# A minibinder against a UspA family stress protein

The target was a nucleotide-binding universal stress UspA family protein from Actinokineospora auranticolor: MGVPGAKDGVAVVVVGIDGSQSAMNAFAWATGLARREQARLVLVFVEALTNPAYWTGVSVAGAQEAAAAYVDELRLDATRYLDPIGVPWDVVHLRGDPARGLESVAEEVAADCVVIGRSHHGGRVARSLIAEAARPVVVVP

The starting design was an 82-residue minibinder: MQRRVPAGDYTAGFMVDPNSFDNSPYYAGVILDNETGAIVDDADTDAADASGLVDEIVDRLDGLDADEARAAFDALLEEYAR

A model of the two together, with the target as the first chain:
Amino acid sequence: MGVPGAKDGVAVVVVGIDGSQSAMNAFAWATGLARREQARLVLVFVEALTNPAYWTGVSVAGAQEAAAAYVDELRLDATRYLDPIGVPWDVVHLRGDPARGLESVAEEVAADCVVIGRSHHGGRVARSLIAEAARPVVVVP
Amino acid sequence: MQRRVPAGDYTAGFMVDPNSFDNSPYYAGVILDNETGAIVDDADTDAADASGLVDEIVDRLDGLDADEARAAFDALLEEYAR
């Protein structure tokens, strides 16, 4: 249990974003938690080579530009949905292995938990994070 | 850095990113449906298990020539090493 006078519970929540419906469910769940705990929400998008953009015939540079545009939209969405309810937020954009990326950000920001959708990158991320869990992981259907 | 190996109605694709967010190599393999262009299966790994990636894709894609797939992946690794 926490120490009296220190912040008990949840101060920082990391949520994984990959554009899937389960990631949006995870975002909604994490938002509710962050609001109730007065926590900061860190949205993490890891641009993986398994993303379809890298395989649709566009150049690597074109795929990276599309990812950057998606992150811009994510920041606009966060502004629209999180600012009105007083949830502080950040968006982190990485390129690489999604599970490693989420864990790296979680360590850097001292996240109290990581929230991901069950089908995040086909379920691989949930399995990987659970296998090497360094902090609570919440998997949202 | 991509290599593609056709196998009937599907194509195995391999790709490496030598400079991911932590400067470690990151490898991915996909199975593409040639008609739709959609990814129907995939795998990824870091450098510690890169040799197993080809085996996973070969196991999942009937008709993929294992020697051809390994040669394609090895060529990708050699290009990265240069």

All structures and binding effects described here were computed, not measured.

The site had a largely hydrophobic side, around target Leu49 and Trp55, and a more polar side, around target Arg95, Asp97, Arg100 and Arg124. The binder's sheet covered the first with Met15, Ala28, Val30 and Leu32. Its loop bearing Phe21 and Asp22 met the second, as did the acidic residues of its fourth strand, while its Tyr26 spanned both sides.

Each design was made from the incumbent, the best design up to that point. Below, residues belong to the binder unless marked as the target's.

## The Phe21 loop and target Arg95

The first design carried F14H/F21T, and predicted binding dropped steeply. Phe21 had nestled among target Leu94, Arg100, Gly101 and Ser104, whereas Phe14 had only grazed target Trp55. A small, polar threonine probably could not replace the ring, but the variant could not be placed reliably on the target, and either substitution might have been responsible. The starting design remained the incumbent.

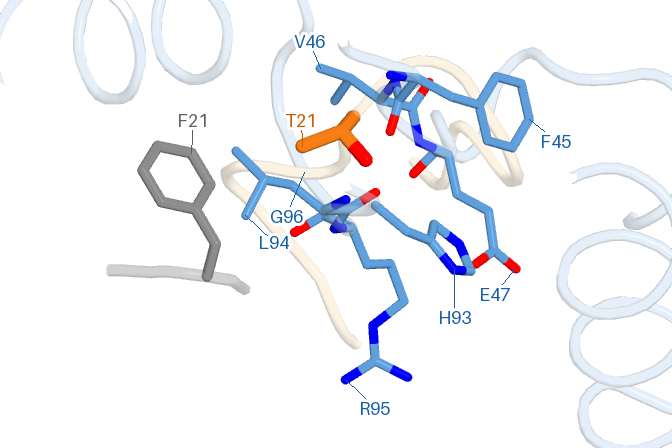
F21T, with the variant laid onto the earlier pose near target Leu94, Arg95 and Gly96; the old side chain is gray, the new one orange and target residues blue. Dashes in these pictures mark polar contacts in a single prediction; the text follows the consensus of the predictions, so the two can differ.

For this binder, D17E/D74E was predicted to help binding. Asp17 had touched target Leu49 and formed a salt bridge with target Arg95; the longer Glu17 kept only the leucine contact. Nearby, Ser20 took over hydrogen bonding to target Arg95 from Asn19 and Phe21, and Asn19 bonded to the backbone of target Asp97. This rearrangement may have outweighed the lost salt bridge, although Glu74, off the interface in the second helix, could also have contributed. Both substitutions were carried forward.

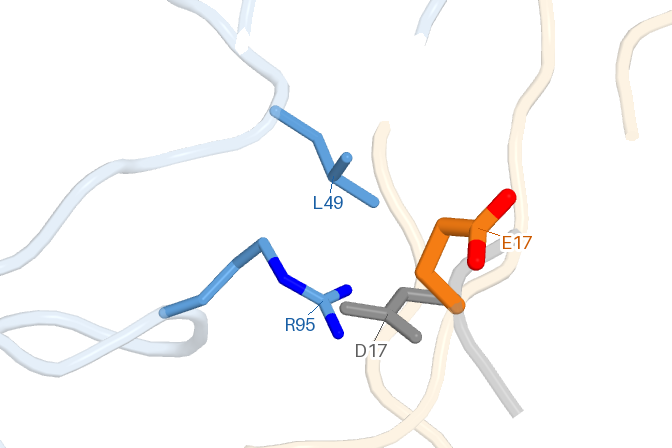
D17E beside target Leu49 and Arg95.

## Around target Trp55 and behind the interface

With Q2Y/V30G, computed affinity went down. Gln2 had lain against target Trp55 and hydrogen-bonded to the backbone of target Tyr54, but Tyr2 met target Gly57 instead. Gly30 retained little of valine's contact with target Trp55, and Arg4 lost its bond to that residue's backbone. Glycine offers no side chain and tends to loosen strands, so it may have weakened both packing and fold.

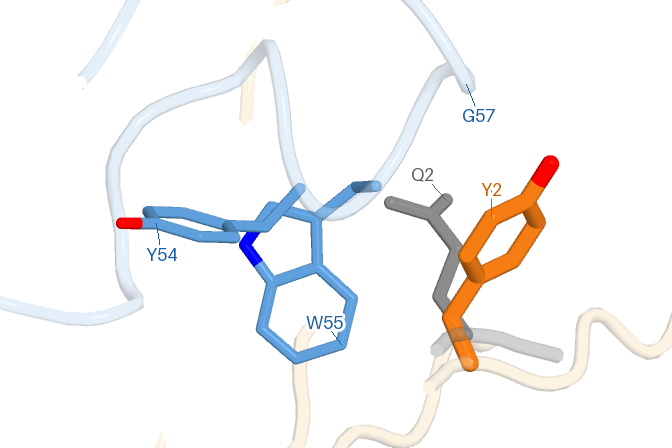
Q2Y with target Tyr54, Trp55 and Gly57.

Next came V5I/G52P, and modelled binding rose. Neither position held a steady target contact, before or after. Elsewhere, Tyr26 gained a hydrogen bond to the backbone of target Leu49, and Asp46 formed a salt bridge with target Arg100 while approaching the like-charged target Asp97. Gln2's contacts faded, as did a bond from Ser24 to target Arg100. Any benefit was presumably indirect, perhaps through fuller strand packing or a more constrained first helix. This design became the incumbent.

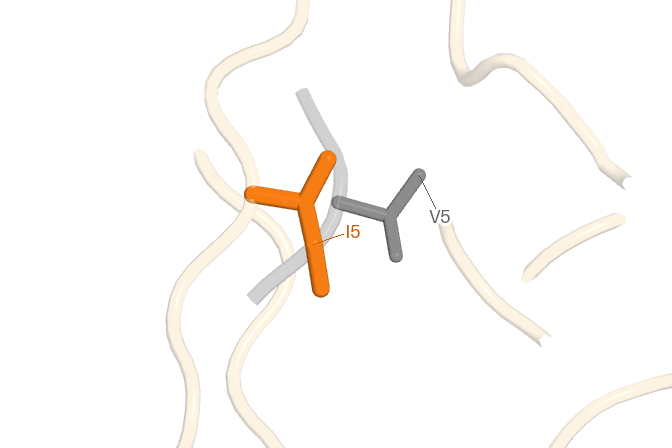
V5I, with no target residue close enough to draw.

The pair G37T/A71D was expected to hinder binding severely. Thr37 added only a glancing contact with target Thr56, position 71 stayed off the interface, and Tyr26 lost its new hydrogen bond. Strain in the fold is plausible: loop glycines often adopt angles that threonine tolerates poorly, and aspartate is a weaker helix former than alanine.

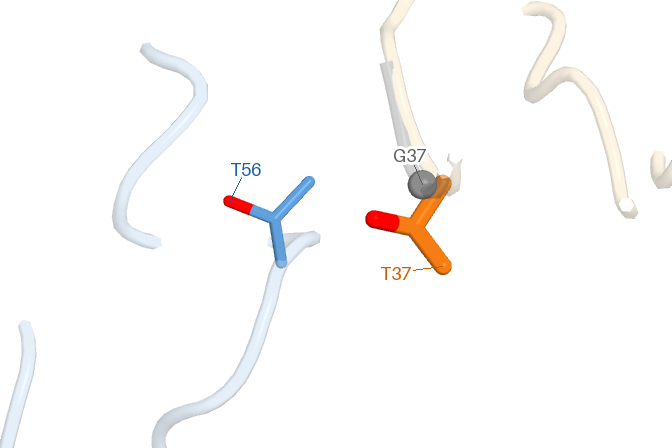
G37T near target Thr56.

For G37T/L77V, the affinity prediction pointed down. Thr37 again skimmed target Thr56, and neither leucine nor valine at 77 held a target contact. Tyr26 lost its hydrogen bond and its contact with target Ala48, while Asp44 left target Thr50. Suspicion fell on the shared G37T, though it had not been tested alone.

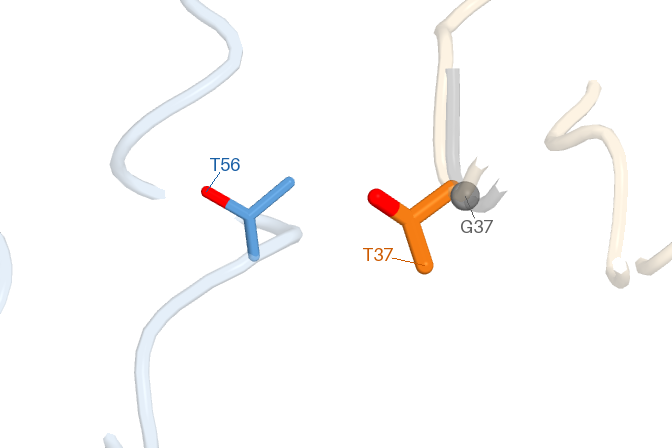
G37T and target Thr56 in the G37T/L77V design.

When Q2N/N19E was tried, predicted binding fell sharply. Gln2 had little contact left to lose, but Glu19 gave up asparagine's bond to the backbone of target Asp97. Ser20 also loosened from target Arg95, and Asp22 lost its salt bridge to target Arg100. A new negative charge near an aspartate may have unsettled the whole loop.

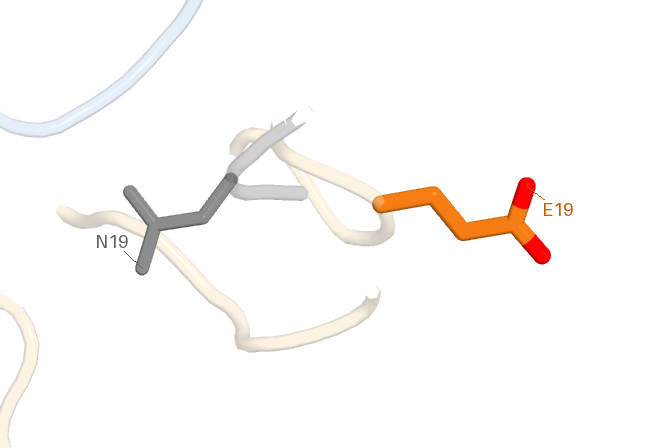
N19E, with the old binder laid onto the new pose and no target residue near enough to show.

G13Y/L32Y hindered modelled binding greatly. Tyr13 reached target Trp55, which glycine had scarcely met, but Tyr32 surrendered most of leucine's contact with the same ring. The bonds from Arg4 and Tyr26 to the target backbone also disappeared. Two bulky rings may have crowded a surface that leucine already fitted.

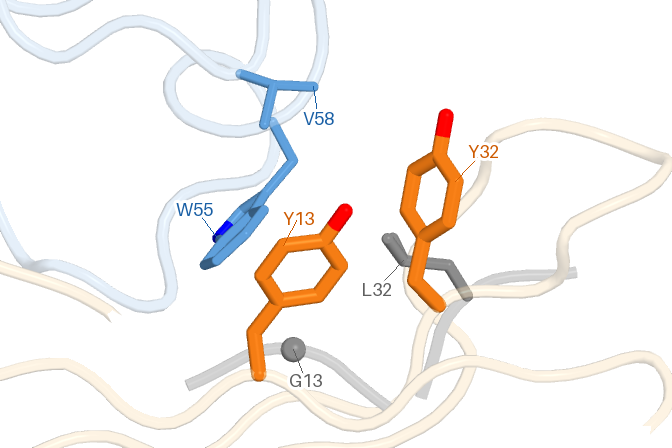
G13Y and L32Y with target Trp55 and Val58.

## Target Leu49 and the charged rim

With E17Q/Y26H, expected affinity was lower. Gln17 preserved the contact with target Leu49. His26 still lay against target Leu49, Gly96 and Asp97, but lacked tyrosine's contact with target Ala48 and its bond to the target backbone. The shorter ring's reach is a likely explanation, although the loss of charge at 17 could also have mattered.

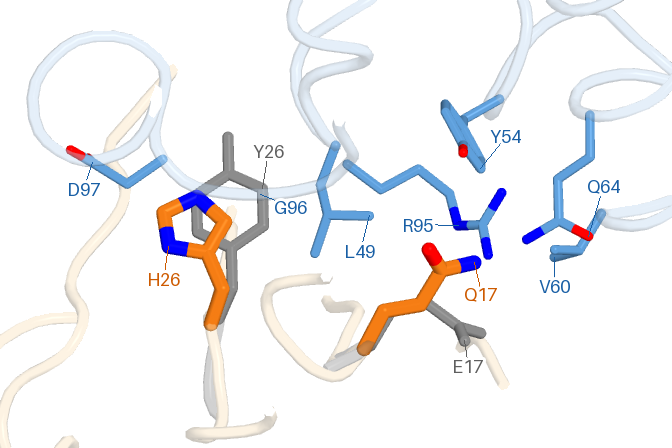
E17Q and Y26H near target Leu49, Arg95, Gly96 and Asp97.

The next design carried D22E/A43E, and computed binding dropped a long way. Glu22 kept the salt bridge to target Arg100, while position 43 traded a faint contact with target Thr50 for one with target His120. Neighbouring Asp42 lost both target Thr50 and its salt bridge to target Arg124, and Tyr26 lost its hydrogen bond. The added acid gained no salt bridge and may have disturbed the fourth strand.

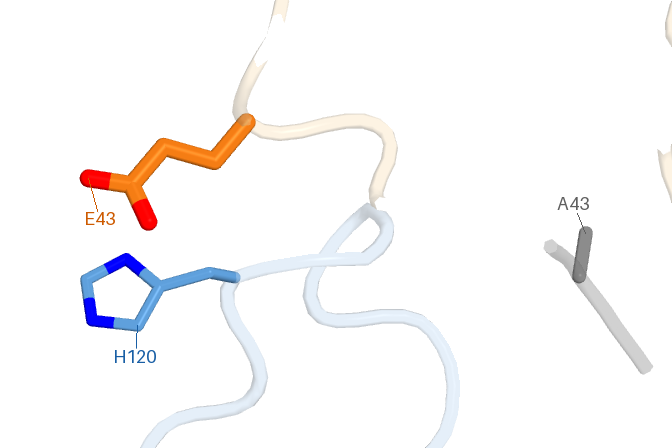
A43E near target His120, with the old binder laid onto the new pose.

In this binder, M15V/F21W was predicted to hinder binding strongly. Flexible Met15 had reached target Leu49, Tyr54, Trp55 and Val60; the shorter valine kept only the leucine and tryptophan. Trp21 spread farther than phenylalanine, adding target Leu94, Gly96 and Asp97, yet Tyr26 lost its hydrogen bond and its contact with target Ala48. The larger ring either failed to offset the losses or contributed to them.

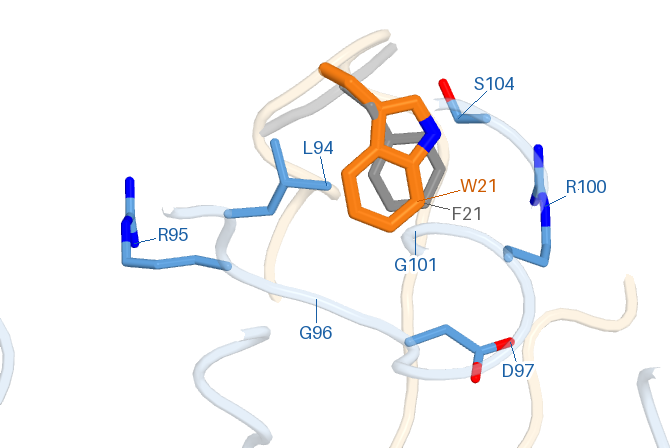
F21W among target Leu94, Gly96, Asp97, Arg100, Gly101 and Ser104.

For N19G/A28M, modelled affinity was far down. Ala28 had touched only target Leu49, whereas Met28 also reached target Thr50, Trp55 and Asp97, and the binder shifted. Gly19 lost the bond to target Asp97, Ser20 loosened from target Arg95, and Met15 left target Tyr54. Methionine may have acted as a wedge where alanine had allowed a close approach.

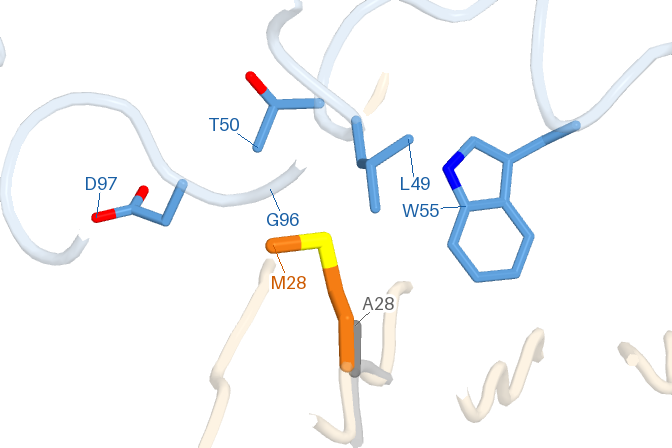
A28M with target Leu49, Thr50, Trp55 and Asp97, the old binder laid onto the new pose.

With F14L/D44S, predicted binding fell heavily. Position 14 remained at the fringe of target Trp55. Ser44 removed a close approach of like charges with target Asp97, but sacrificed the salt bridge to target Arg124 and most contact with target Thr50. Asp42 lost its bridge to the same arginine, and Tyr26 its hydrogen bond. The attraction was perhaps worth more than the repulsion cost, though Leu14 could also have altered the fold.

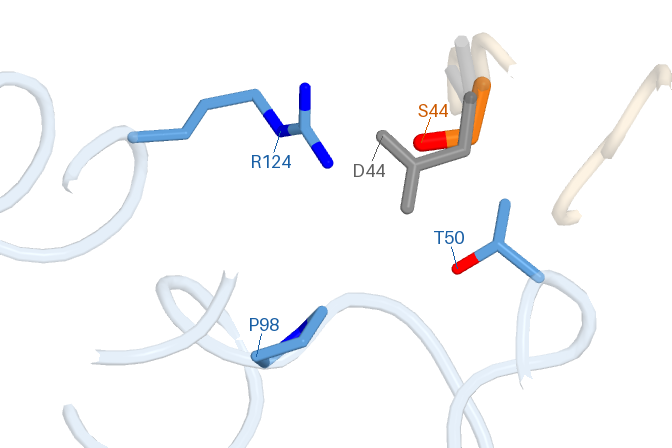
D44S with target Thr50, Pro98 and Arg124.

## The loop at target Arg100 and the supporting scaffold

N19Y/F21N was computed to hinder binding badly. Tyr19 lay against target Gly96 and Arg100 instead of bonding to target Asp97. Asn21 made a hydrogen bond to target Ser104 but lost the ring's broad packing, and both Ser20 and Tyr26 shed contacts. A polar bond seemed poor compensation for an aromatic surface, although the two substitutions could not be separated.

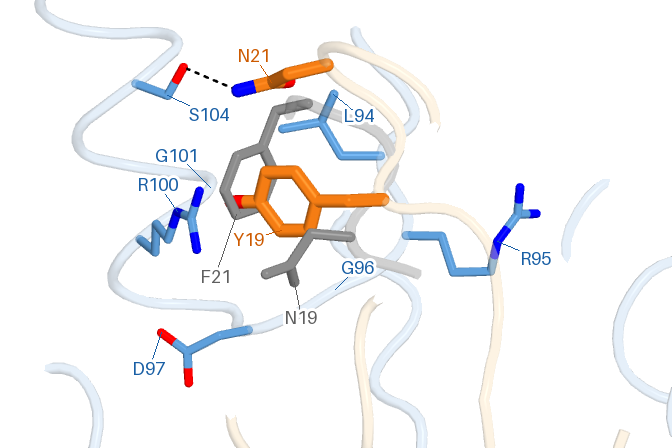
N19Y and F21N near target Gly96, Asp97, Arg100 and Ser104.

With L61F/L77V, predicted affinity went up. Neither position contacted the target steadily before or after, so the contacts do not explain the gain; altered packing within the binder is one possibility. Because L77V had accompanied a decline when paired with G37T, it did not guarantee improvement. Both substitutions entered the incumbent.

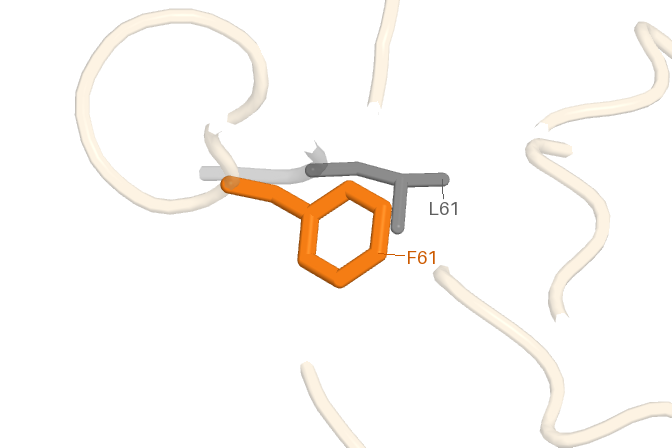
L61F, with no target residue within drawing distance.

When S20G/F21L was tried, modelled binding dropped sharply. Gly20 kept the backbone-to-backbone bond with target Arg95 but lost serine's additional bond and packing there. Leu21 retained target Leu94, Arg100 and Ser104 but missed target Gly101, and Asn19 released target Asp97. Pro18 and Tyr26 made new hydrogen bonds, apparently too little to compensate for a loop that lacked its flat ring and was probably more flexible.

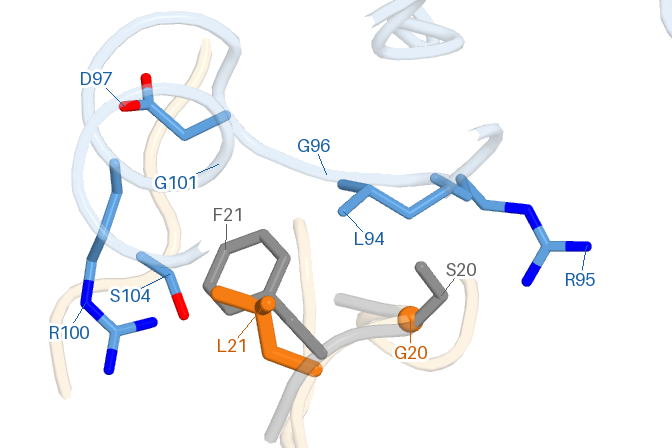
S20G and F21L with target Leu94, Arg95, Arg100, Gly101 and Ser104.

Repeated on the new incumbent, G37T/A71D was again predicted to hinder binding severely. Threonine, like glycine, only brushed target Thr56, and position 71 remained off the interface. Tyr26 lost its hydrogen bond and its contact with target Ala48, and Asp44 left target Thr50. The repetition supported an indirect effect through the binder's fold.

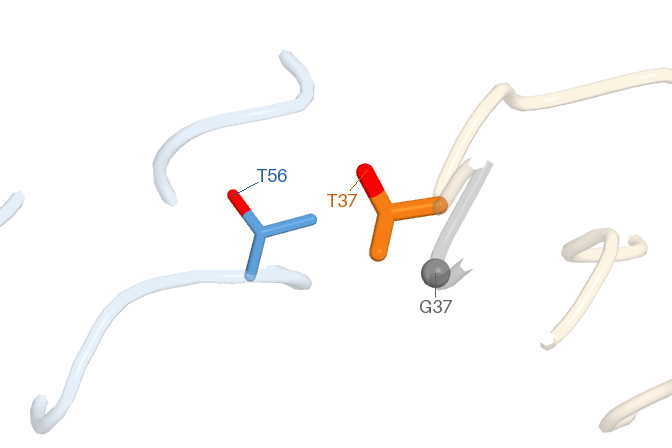
G37T beside target Thr56, in the background carrying L61F/L77V.

## The whole interface

The best design overall carried V5I/D17E/G52P/L61F/D74E/L77V. It was predicted to bind far better than the start, through a confidently modelled interface.

Its sequence was: MQRRIPAGDYTAGFMVEPNSFDNSPYYAGVILDNETGAIVDDADTDAADASPLVDEIVDRFDGLDADEARAAFEALVEEYAR

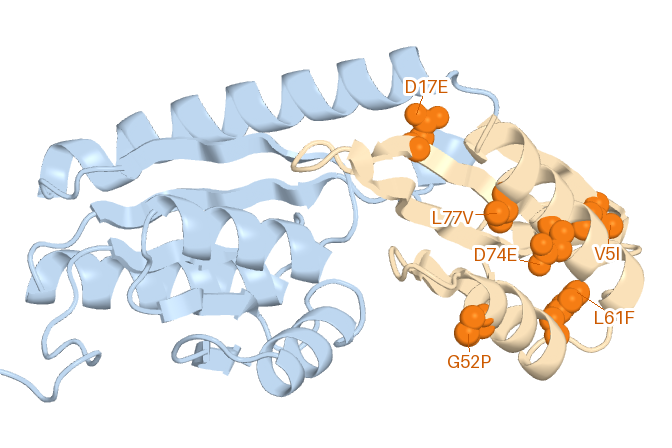
The final complex, with the target pale blue, the binder pale orange and side chains that differ from the start as orange spheres.

The predictions favored a hydrophobic sheet face over target Leu49 and Trp55: a long, flexible Met15, a small Ala28, and aliphatic Val30 and Leu32, flanked by Ile39 and by Arg4's bond to the target backbone. Tyr26 supplied both a ring and a hydrogen bond to target Leu49, a bond missing from many poorer designs. On the polar side, they favored Asn19 and Ser20 for bonds to the target backbone, Phe21 for packing beside target Gly101, and acids facing the arginines: Asp22 and Asp46 at target Arg100, Asp42 and Asp44 at target Arg124.

Since substitutions came in pairs, these individual preferences remain inferences. The predictions disfavored designs that replaced Asn19 or Phe21, crowded or hollowed out the sheet face, removed the acid at 44, or put threonine at 37. They favored keeping those side chains while making a conservative change at 17 and adjusting the scaffold behind the interface.